# An antibody Fv against a Pasteurellaceae DUF1456 protein

The starting design is an antibody Fv that sets its heavy-chain loops against the helices of a DUF1456 domain-containing protein from Pasteurellaceae, while its light chain reaches the adjoining loops. All structures and outcomes here are computed predictions, and real binding may differ.

Target: MNLLSMTKNQIFNLLYNLSGYSFNEKAFVELLKKRGFEASTGKIRNWRRANTDNQNYRPVPDFVLEVIFEEFFKAKRANDGVLTLPFIQPVKKIEEK

Starting design: VH: EVQLVESGGGLIQPGGSLRLSCVVSGFDIIFSFMSWIRQAPGKGLEWVSVIWFFILTFYADSVKGRFTISRDSSQNTLYLQMNSLRAEDTAVYYCARESRRGDAWGQGTLVTVSS VL: DIQMTQSPSPLSASVGDRVTITCQASQDIHKILNWYQQKPGKAPKLLIHDAKSLKAGVPSRFSGSGSGTDFTFTISSLQPEDIATYYCQQRYISPRTFGGGTKVEIK

Folding the sequences together gives this model.
């Protein structure tokens, strides 16, 4: 695979999976909200689509790439310069039944 | 201390090529968001290109296919290769680190494309 | 591409005046808009990021507002050192286009 040919959405999907946000979509929604941007989980899934012929395809905004990229840098710094993937934990199921 | 120093500008004839350099100190360019922005004499700012991470690049339509942004992490240096230059490419070219809370800009290098 | 329309193009005002500059995006950019100040012969300087967030060290007379497509930059009381050209820039999606600029002069 030639990384120079990857689209913005392909890069976002890769980072989203590697970070572990794919296991915790609400955490990414909350992250964007803290940065002043509200996005539904549906909108985030559309940014992960690489096929531009898909009617639900939406190009990922630049700031979303900046935000997720910054999370990788933060994770690396928090672990003494070592980037361990994933760094986002799955949603913990609350036992209320 | 953060410093960005552009170089490589000069006078070139239309159709020529020029390579701009931006030597960076005070931060590591490899994990930074770096861009080129230009300003024609007496005109406004025009975003030219950005490199994110080390693989994701974007270009203004006016320069696509002619300009290439790149970097050399061993020398902490950003580059702009400019090919097939036109008179409308005449401008001061700034390199910049883009961050959410604080951009850092160099002082610019002048490129003049004239017969 | 997102077009950024900035007005007024030139602007003359007296010291102490309230100065207002507007920027209109051709499509929704939420709050992902920066304001820059550029003085002659110098590189641009970031004043406001994310439409209204003032960069540290920037005087409180500068402010920004808006979201979506319509944005406003205000100098509450113009000072002589505020003579400059002001630019908006959307950073929502590349190409990260600038407005045409507003040159502010003291009359």
């Amino acid at each position: 695979m030639n990384l120079l040919s990857m689209t913005k959405n392909q890069i976002f999907n890769l980072l989203y999976n590697l970070s572990g946000y794919s296991f915790n979509e609400k955490a990414f929604v909350e992250l964007l909200k803290k940065r002043g941007f509200e996005a539904s989980t549906g909108k985030i899934r559309n940014w992960r689509r690489a096929n531009t012929d898909n009617q639900n395809y939406r190009p990922v905004p630049d700031f979303v790439l900046e935000v997720i990229f910054e999370e990788f840098f933060k994770a690396k710094r928090a672990n003494d310069g070592v980037l361990t993937l994933p760094f986002i934990q799955p949603v913990k199921k609350i036992e209320e039944k | 201390e953060v410093q960005l120093v552009e170089s490589g500008g000069g006078l070139i004839q239309p159709g020529g090529s020029l390579r701009l350099s931006c030597v960076v100190s005070g931060f590591d360019i490899i994990f930074s968001f770096m861009s080129w922005i230009r300003q024609a004499p007496g005109k406004g700012l025009e975003w030219v290109s950005v490199i994110w991470f080390f693989i994701l690049t974007f270009y203004a339509d006016s320069v696509k296919g002619r300009f290439t942004i790149s970097r050399d992490s061993s020398q902490n240096t950003l580059y702009l290769q400019m090919n097939s230059l036109r008179a409308e490419d005449t401008a001061v070219y700034y390199c910049a680190r883009e961050s959410r809370r604080g951009d850092a800009w160099g002082q610019g290098t002048l490129v003049t494309v004239s017969s | 591409d997102i077009q950024m329309t900035q007005s007024p193009s030139p602007l003359s005002a007296s010291v102490g005046d309230r100065v207002t500059i507007t920027c209109q995006a051709s499509q929704d950019i939420h709050k992902i808009l920066n304001w820059y100040q550029q003085k002659p012969g110098k590189a641009p300087k970031l004043l406001i990021h994310d439409a209204k967030s003032l960069k540290a060290g920037v005087p409180s007379r500068f402010s920004g507002s808006g979201s979506g497509t319509d944005f406003t930059f205000t100098i509450s009381s113009l000072q002589p050192e505020d003579i400059a050209t002001y630019y908006c820039q959307q950073r929502y999606i590349s190409p990260r286009t600038f407005g045409g600029g507003t040159k502010v002069e003291i009359k």

Numbering is sequential along each chain. Heavy-chain aromatics cover target Leu65, Phe69 and Phe73. Light-chain Tyr92 and Ser94 hydrogen-bond to target Asp62, and light-chain Arg96 forms salt bridges with Asp62 and Glu66. Each step edits the parent, the best design so far.

## The heavy chain against the helices

Step 1. Heavy-chain Phe31 packs on target Phe73, and heavy-chain Ile55 grazes target Leu3 and Leu4. Is Phe31→Tyr + Ile55→Gly a gain, a loss or a wash?

Result: A predicted wash, so the parent stays. Tyr31 keeps the packing and hydrogen-bonds to target Lys76, while Gly55 only brushes Leu4. The changes may be minor, or may cancel.

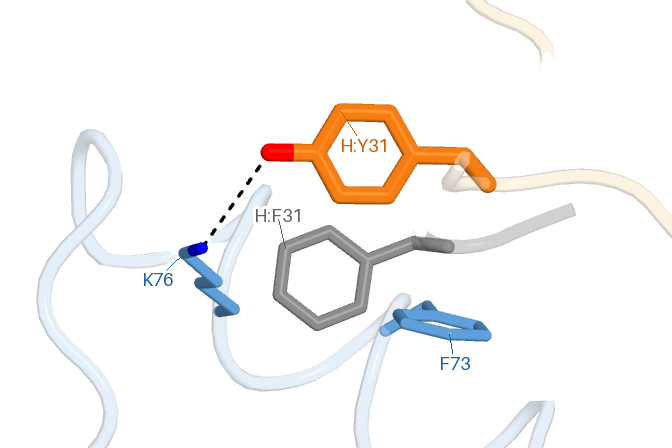
Heavy-chain Phe31→Tyr by target Phe73 and Lys76, with the old side chain gray, the new one orange and target residues blue. Each close-up shows one of several predicted models, with close polar atoms joined by dashes; the text goes by what most predictions agree on, which may be fewer bonds.

Step 2. Heavy-chain Leu56 lies against target Lys8 and Ile11, and heavy-chain Phe58 against Lys8. Is there any binding benefit from Leu56→Pro + Phe58→Leu?

Result: No predicted benefit, no harm, and the parent stays. Pro56 meets target Met6, and Leu58 hardly reaches Lys8. Heavy-chain Ile55 takes over Lys8 and Ile11, which may compensate.

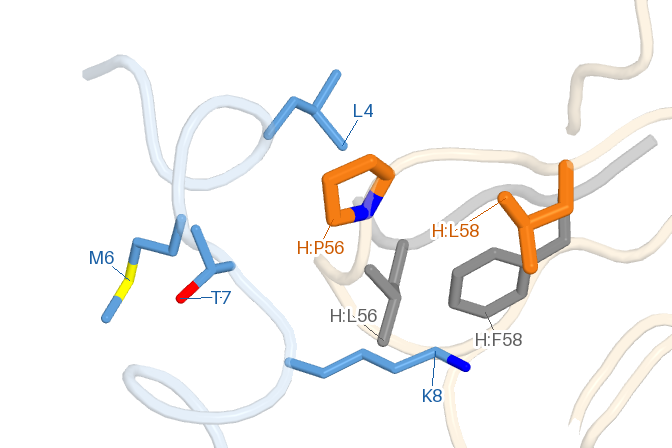
Heavy-chain Leu56→Pro + Phe58→Leu near target Leu4, Met6, Thr7 and Lys8, with the old binder overlaid on the new pose.

Step 3. Heavy-chain Phe31 rests on target Phe73. How would you describe the impact of Phe31→Leu on binding?

Result: Negligible, by prediction, and the edit is dropped. Leucine also packs on Phe73, suggesting that this contact needs no aromatic ring.

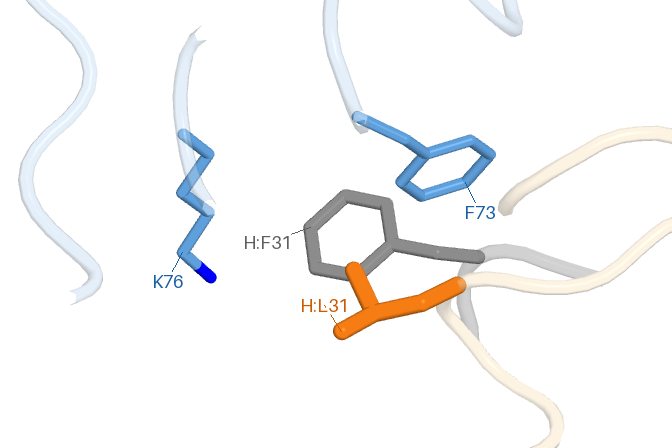
Heavy-chain Phe31→Leu by target Phe73 and Lys76.

## The target loops and neighboring helices

Step 4. Light-chain His30 packs on target Phe37. Does the His30→Arg variant bind less or more avidly than the parent?

Result: Less avidly, the prediction says, and the edit is dropped. No reliable pose emerges. A long, charged side chain may fit poorly beside Phe37.

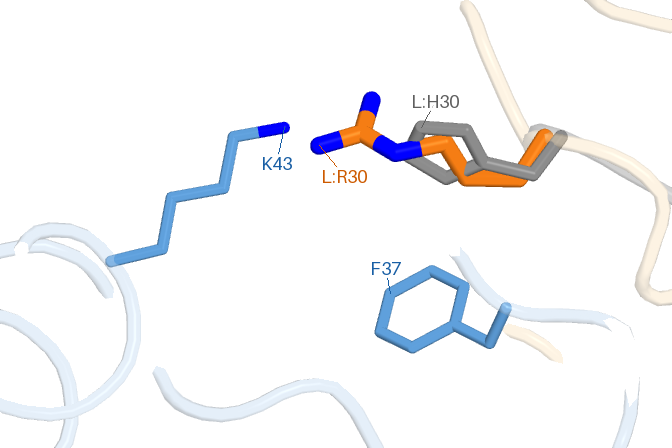
Light-chain His30→Arg near target Phe37 and Lys43.

Step 5. Heavy-chain Trp52 covers target Asp62 and Leu65. Light-chain His30 and Tyr92 share target Phe37, and Tyr92 also touches Pro61 and bonds to the Asp62 backbone. Gain, loss or wash for Trp52→Lys + His30→Tyr + Tyr92→Val?

Result: A predicted loss, so the parent stays. The pose becomes uncertain. Removing two large aromatics plausibly costs packing, but no single edit can be blamed.

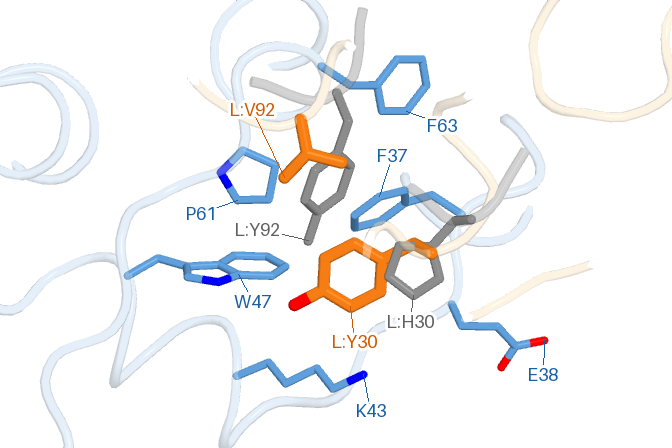
Light-chain Tyr92→Val + His30→Tyr near target Phe37, Glu38, Pro61 and Phe63.

Step 6. Heavy-chain Phe31 contacts target Phe73, and light-chain Tyr92 contacts target Phe37, Pro61 and Asp62. Does Phe31→Val + Tyr92→Trp bring any benefit?

Result: Neither benefit nor harm is predicted, and the parent stays. Val31 still reaches Phe73. Trp92 keeps the old contacts and adds packing and a backbone hydrogen bond with target Phe63, so another large aromatic seems acceptable here.

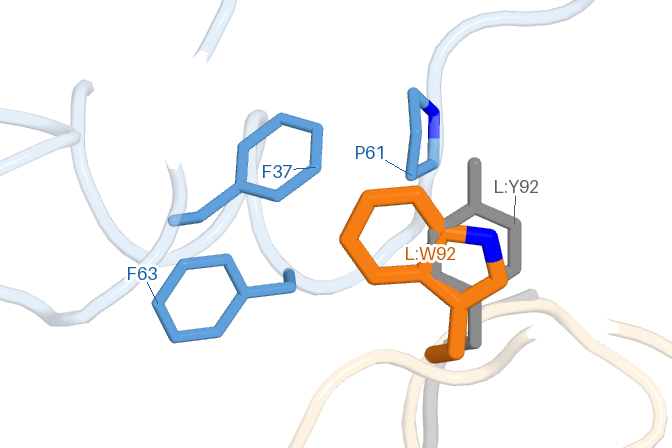
Light-chain Tyr92→Trp by target Phe37, Pro61 and Phe63.

Step 7. Light-chain His30 sits against target Phe37. What is the impact of His30→Asn?

Result: Positive, by prediction, and this becomes the parent. Asn30 only skims target Glu38. Heavy-chain Leu56 gains target Phe69, while light-chain Arg91 loses its salt bridge to target Glu66. These contacts do not clearly explain the gain, though a small polar residue may suit this edge.

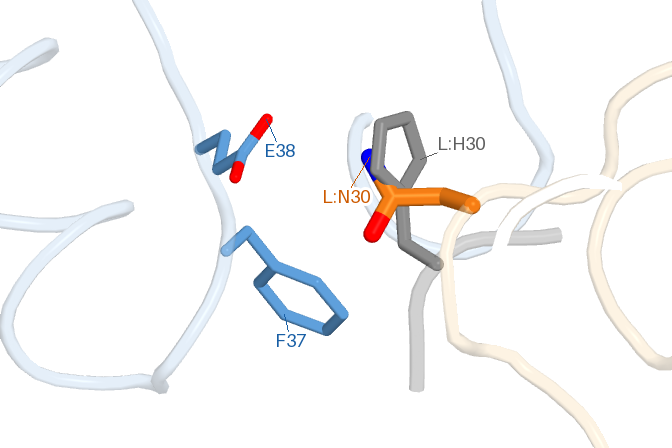
Light-chain His30→Asn by target Phe37 and Glu38.

Step 8. Heavy-chain Phe31 still packs on target Phe73. Does the Phe31→Met variant bind less or more avidly?

Result: About equally avidly in the model, so the parent stays. Methionine holds the same contact, again suggesting that various hydrophobic side chains serve.

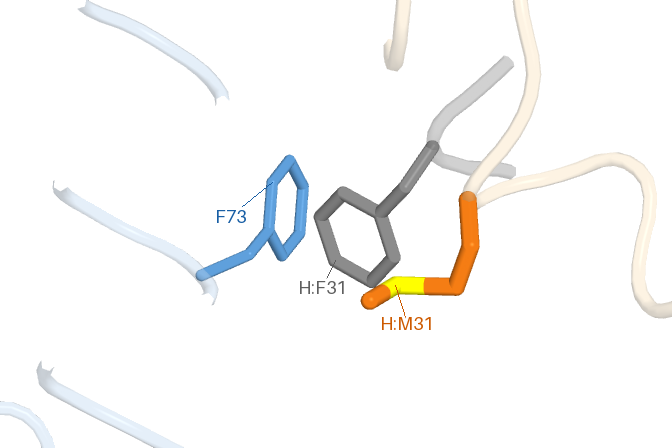
Heavy-chain Phe31→Met by target Phe73.

Step 9. Heavy-chain Phe33 touches target Glu66. Light-chain Tyr92 now packs on target Pro61 and Phe63 and bonds to the Asp62 backbone. Is Phe33→Tyr + Tyr92→Arg a gain, a loss or a wash?

Result: A large predicted loss, and both edits are dropped. The model finds no dependable pose. Arginine may be a poor substitute for a ring on this nonpolar patch, though the edit is not tested alone.

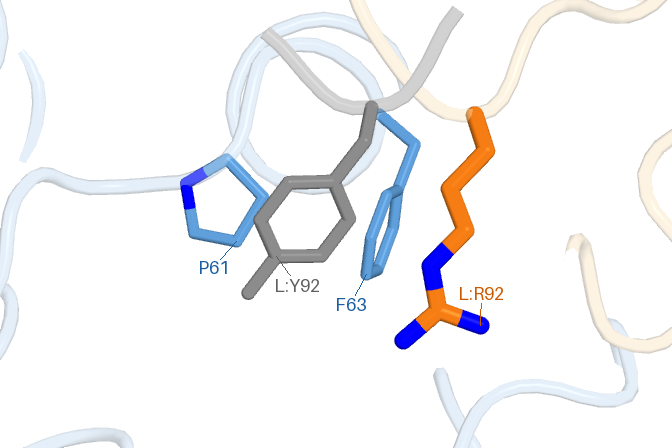
Light-chain Tyr92→Arg near target Pro61 and Phe63.

Step 10. Heavy-chain Phe53 packs on target Phe69, and light-chain Ser94 hydrogen-bonds to target Asp62 through backbone and side chain. Any benefit from Phe53→Trp + Ser94→Tyr?

Result: None. The pair is a predicted liability and is dropped. With no trustworthy pose, the cause is unclear: either larger ring could crowd the interface, and tyrosine probably cannot reproduce serine's short reach to Asp62.

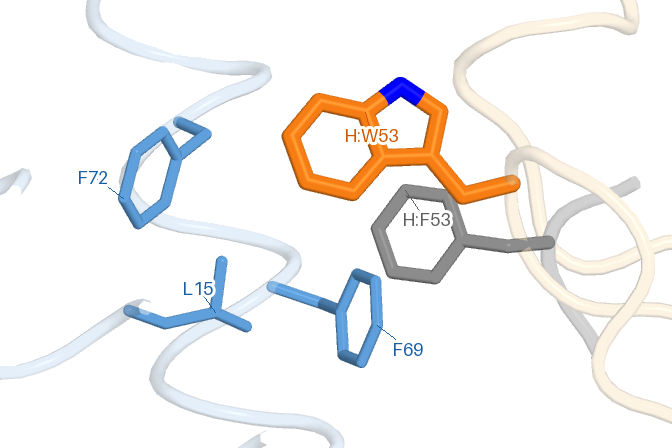
Heavy-chain Phe53→Trp near target Leu15, Phe69 and Phe72.

## The rim of the interface

Step 11. Heavy-chain Leu56 contacts target Ile11 and Phe69, and light-chain Ile93 contacts target Pro59. How would you describe the impact of Leu56→Phe + Ile93→Leu?

Result: Most likely positive, the model suggests, and both edits carry forward. Phe56 packs on target Lys8, Leu93 keeps Pro59, and heavy-chain Ile55 picks up Ile11. The ring may suit lysine's hydrocarbon stem, but credit belongs to the pair.

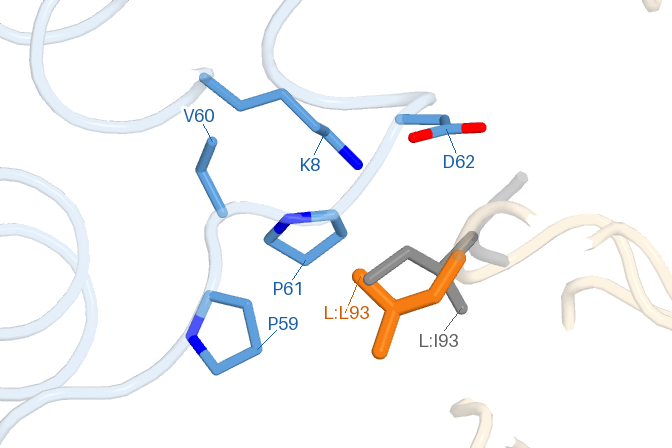
Light-chain Ile93→Leu near target Pro59, Val60, Pro61 and Asp62.

Step 12. Heavy-chain Phe31 now touches target Phe69 and Phe73, and heavy-chain Phe33 touches target Asp62 and Glu66. Does Phe31→Met + Phe33→Tyr bind less or more avidly?

Result: More avidly, by prediction, giving a new parent. Met31 keeps Phe73, and Tyr33 just brushes Asp62. Heavy-chain Trp52 trades Phe69 for Asp62 and Glu66, perhaps a better seat. Met31 alone was neutral earlier, hinting that Tyr33 or the combination helps. Tolerance of Tyr33 also points to light-chain Arg92 as the problem in step 9.

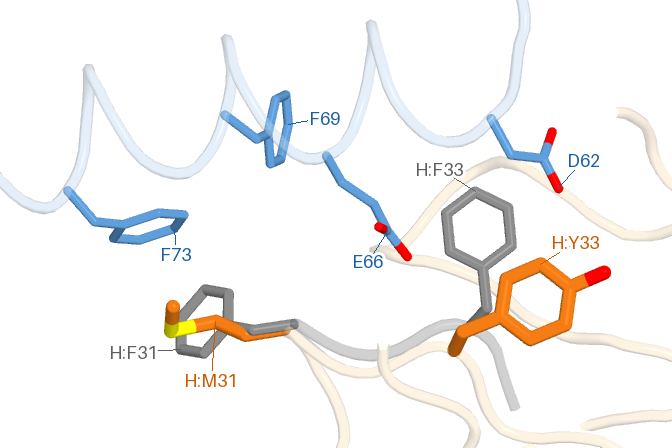
Heavy-chain Phe31→Met + Phe33→Tyr by target Asp62, Glu66, Phe69 and Phe73.

Step 13. Heavy-chain Asp28 and Glu98 make no lasting target contact, and light-chain Arg91 grazes target Asp62. Gain, loss or wash for Asp28→Thr + Glu98→Gln + Arg91→Lys?

Result: A predicted gain, and all three carry forward. Their contacts are unchanged and do not explain it. Shedding two negative charges may ease the approach to an acidic patch, since Glu98 began near target Glu66.

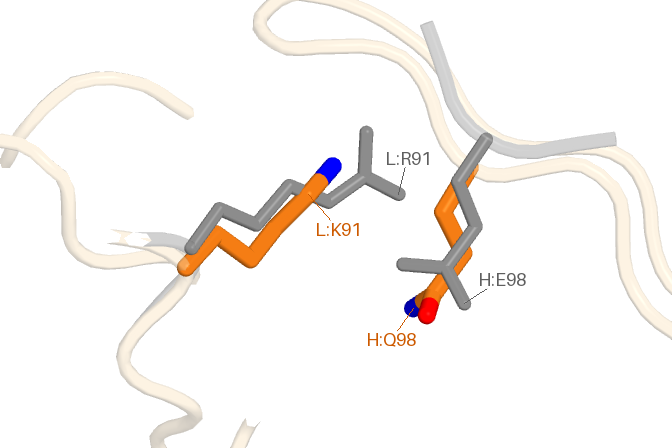
Light-chain Arg91→Lys + heavy-chain Glu98→Gln, with no target residue close enough to draw.

Step 14. Heavy-chain Ile55 now packs on target Leu3, while heavy-chain Gly102 has no steady partner. Is there any benefit from Ile55→Thr + Gly102→Asn?

Result: Yes, a predicted benefit, and this becomes the parent. Thr55 packs on target Leu4, and Asn102 has no steady partner either. Heavy-chain Phe53 gains target Leu65, and light-chain Asn30 hydrogen-bonds to the target Glu38 backbone, so the pair may help by adjusting the overall fit.

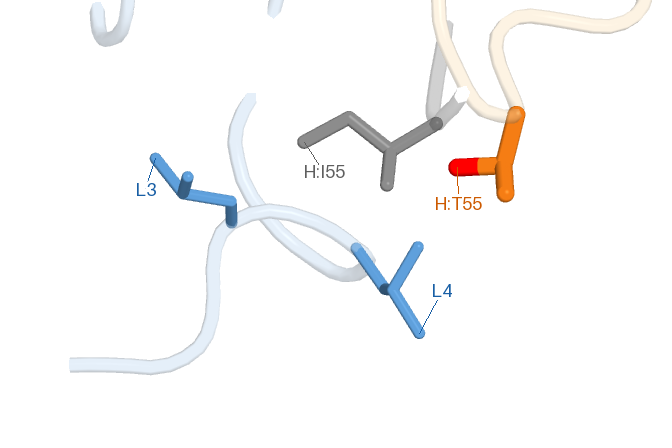
Heavy-chain Ile55→Thr by target Leu3 and Leu4.

## Around target Asp62

Step 15. Heavy-chain Trp52 spans target Asp62, Leu65 and Glu66, heavy-chain Thr55 meets target Leu4, and light-chain Lys91 skims Asp62. What is the impact of Trp52→Gly + Thr55→Gly + Lys91→Arg?

Result: Strongly negative, by prediction, so the parent stays. Neither glycine holds a contact, and heavy-chain Arg100 and Arg101 lose hydrogen bonds to the target backbone. Arg91 regains its Glu66 salt bridge, apparently too little to offset the lost packing.

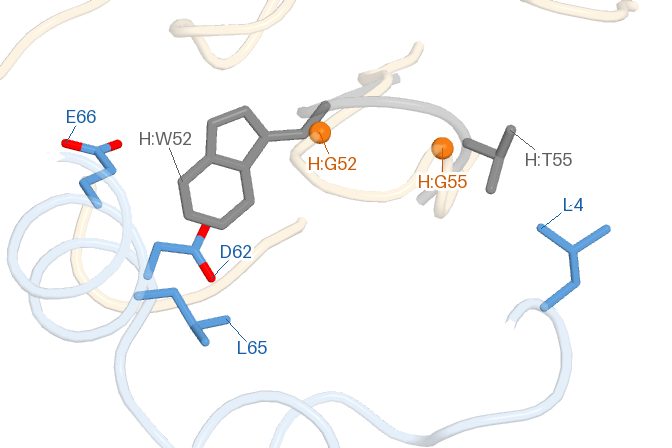
Heavy-chain Trp52→Gly + Thr55→Gly near target Leu4, Asp62, Leu65 and Glu66.

Step 16. Heavy-chain Trp52 covers that same patch. Heavy-chain Arg100 bonds to the backbone of target Arg35 and Gly36 and packs on Phe63, while light-chain Ser94 bonds to target Asp62. Does Trp52→Gly + Arg100→Tyr + Ser94→Leu bind less or more avidly?

Result: Much less avidly in the model, and the edits are dropped. No convincing pose forms, probably because central packing and polar anchors disappear together.

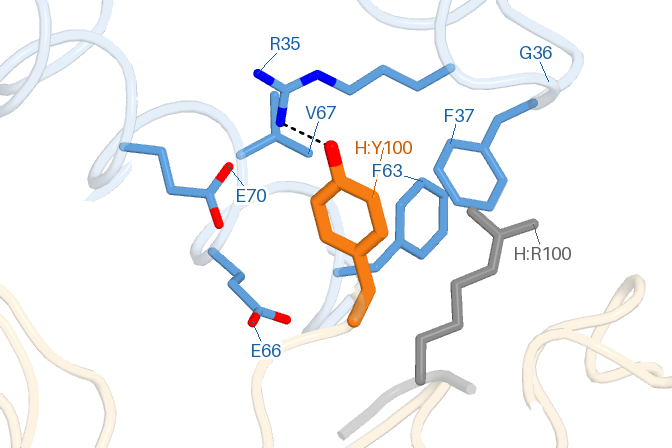
Heavy-chain Arg100→Tyr near target Arg35, Gly36, Phe37, Phe63 and Glu66.

Step 17. Heavy-chain Trp52 lies on target Asp62, Leu65 and Glu66, and light-chain Leu93 on target Pro59. Is Trp52→Gly + Leu93→Ile a gain, a loss or a wash?

Result: A large predicted loss, so the parent stays. Ile93 keeps Pro59, as in the starting design, but Gly52 holds nothing and heavy-chain Phe53 loses Leu65. The missing tryptophan is the likelier cause.

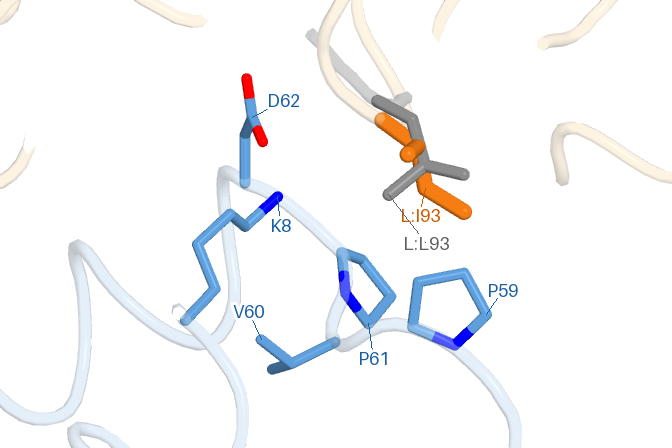
Light-chain Leu93→Ile near target Pro59, Val60, Pro61 and Asp62.

## The whole interface

The best design comes from step 14. It is predicted to bind far better than the start, with a confidently modelled interface. It carries heavy-chain Asp28→Thr + Phe31→Met + Phe33→Tyr + Ile55→Thr + Leu56→Phe + Glu98→Gln + Gly102→Asn and light-chain His30→Asn + Arg91→Lys + Ile93→Leu.

Final design: VH: EVQLVESGGGLIQPGGSLRLSCVVSGFTIIMSYMSWIRQAPGKGLEWVSVIWFFTFTFYADSVKGRFTISRDSSQNTLYLQMNSLRAEDTAVYYCARQSRRNDAWGQGTLVTVSS VL: DIQMTQSPSPLSASVGDRVTITCQASQDINKILNWYQQKPGKAPKLLIHDAKSLKAGVPSRFSGSGSGTDFTFTISSLQPEDIATYYCQQKYLSPRTFGGGTKVEIK

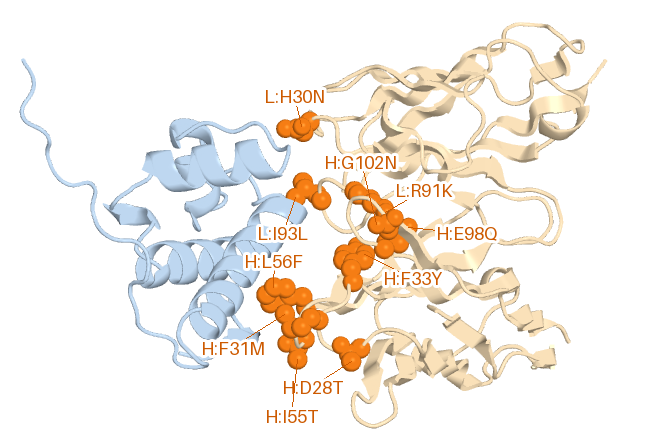
The final complex, with the target pale blue, the binder pale orange and changed side chains as orange spheres.

The predictions favor an aromatic core: heavy-chain Trp52 over target Asp62, Leu65 and Glu66, heavy-chain Phe53 on Leu65 and Phe69, and light-chain Tyr92 or Trp92 on Phe37 and Pro61. The best design secures target Asp62 with light-chain Ser94 and Arg96, and the target Arg35–Gly36 backbone with heavy-chain Arg100 and Arg101.

At the edges, the predictions favor small, polar asparagine at light-chain 30 and accept varied hydrophobic residues at heavy-chain 31. Heavy-chain Phe56 and neutral residues at heavy-chain 28 and 98 look helpful, though only tested in combinations. They disfavor arginine at light-chain 30 and, on evidence from combined edits, losing heavy-chain Trp52, losing the ring at light-chain 92 or enlarging light-chain Ser94.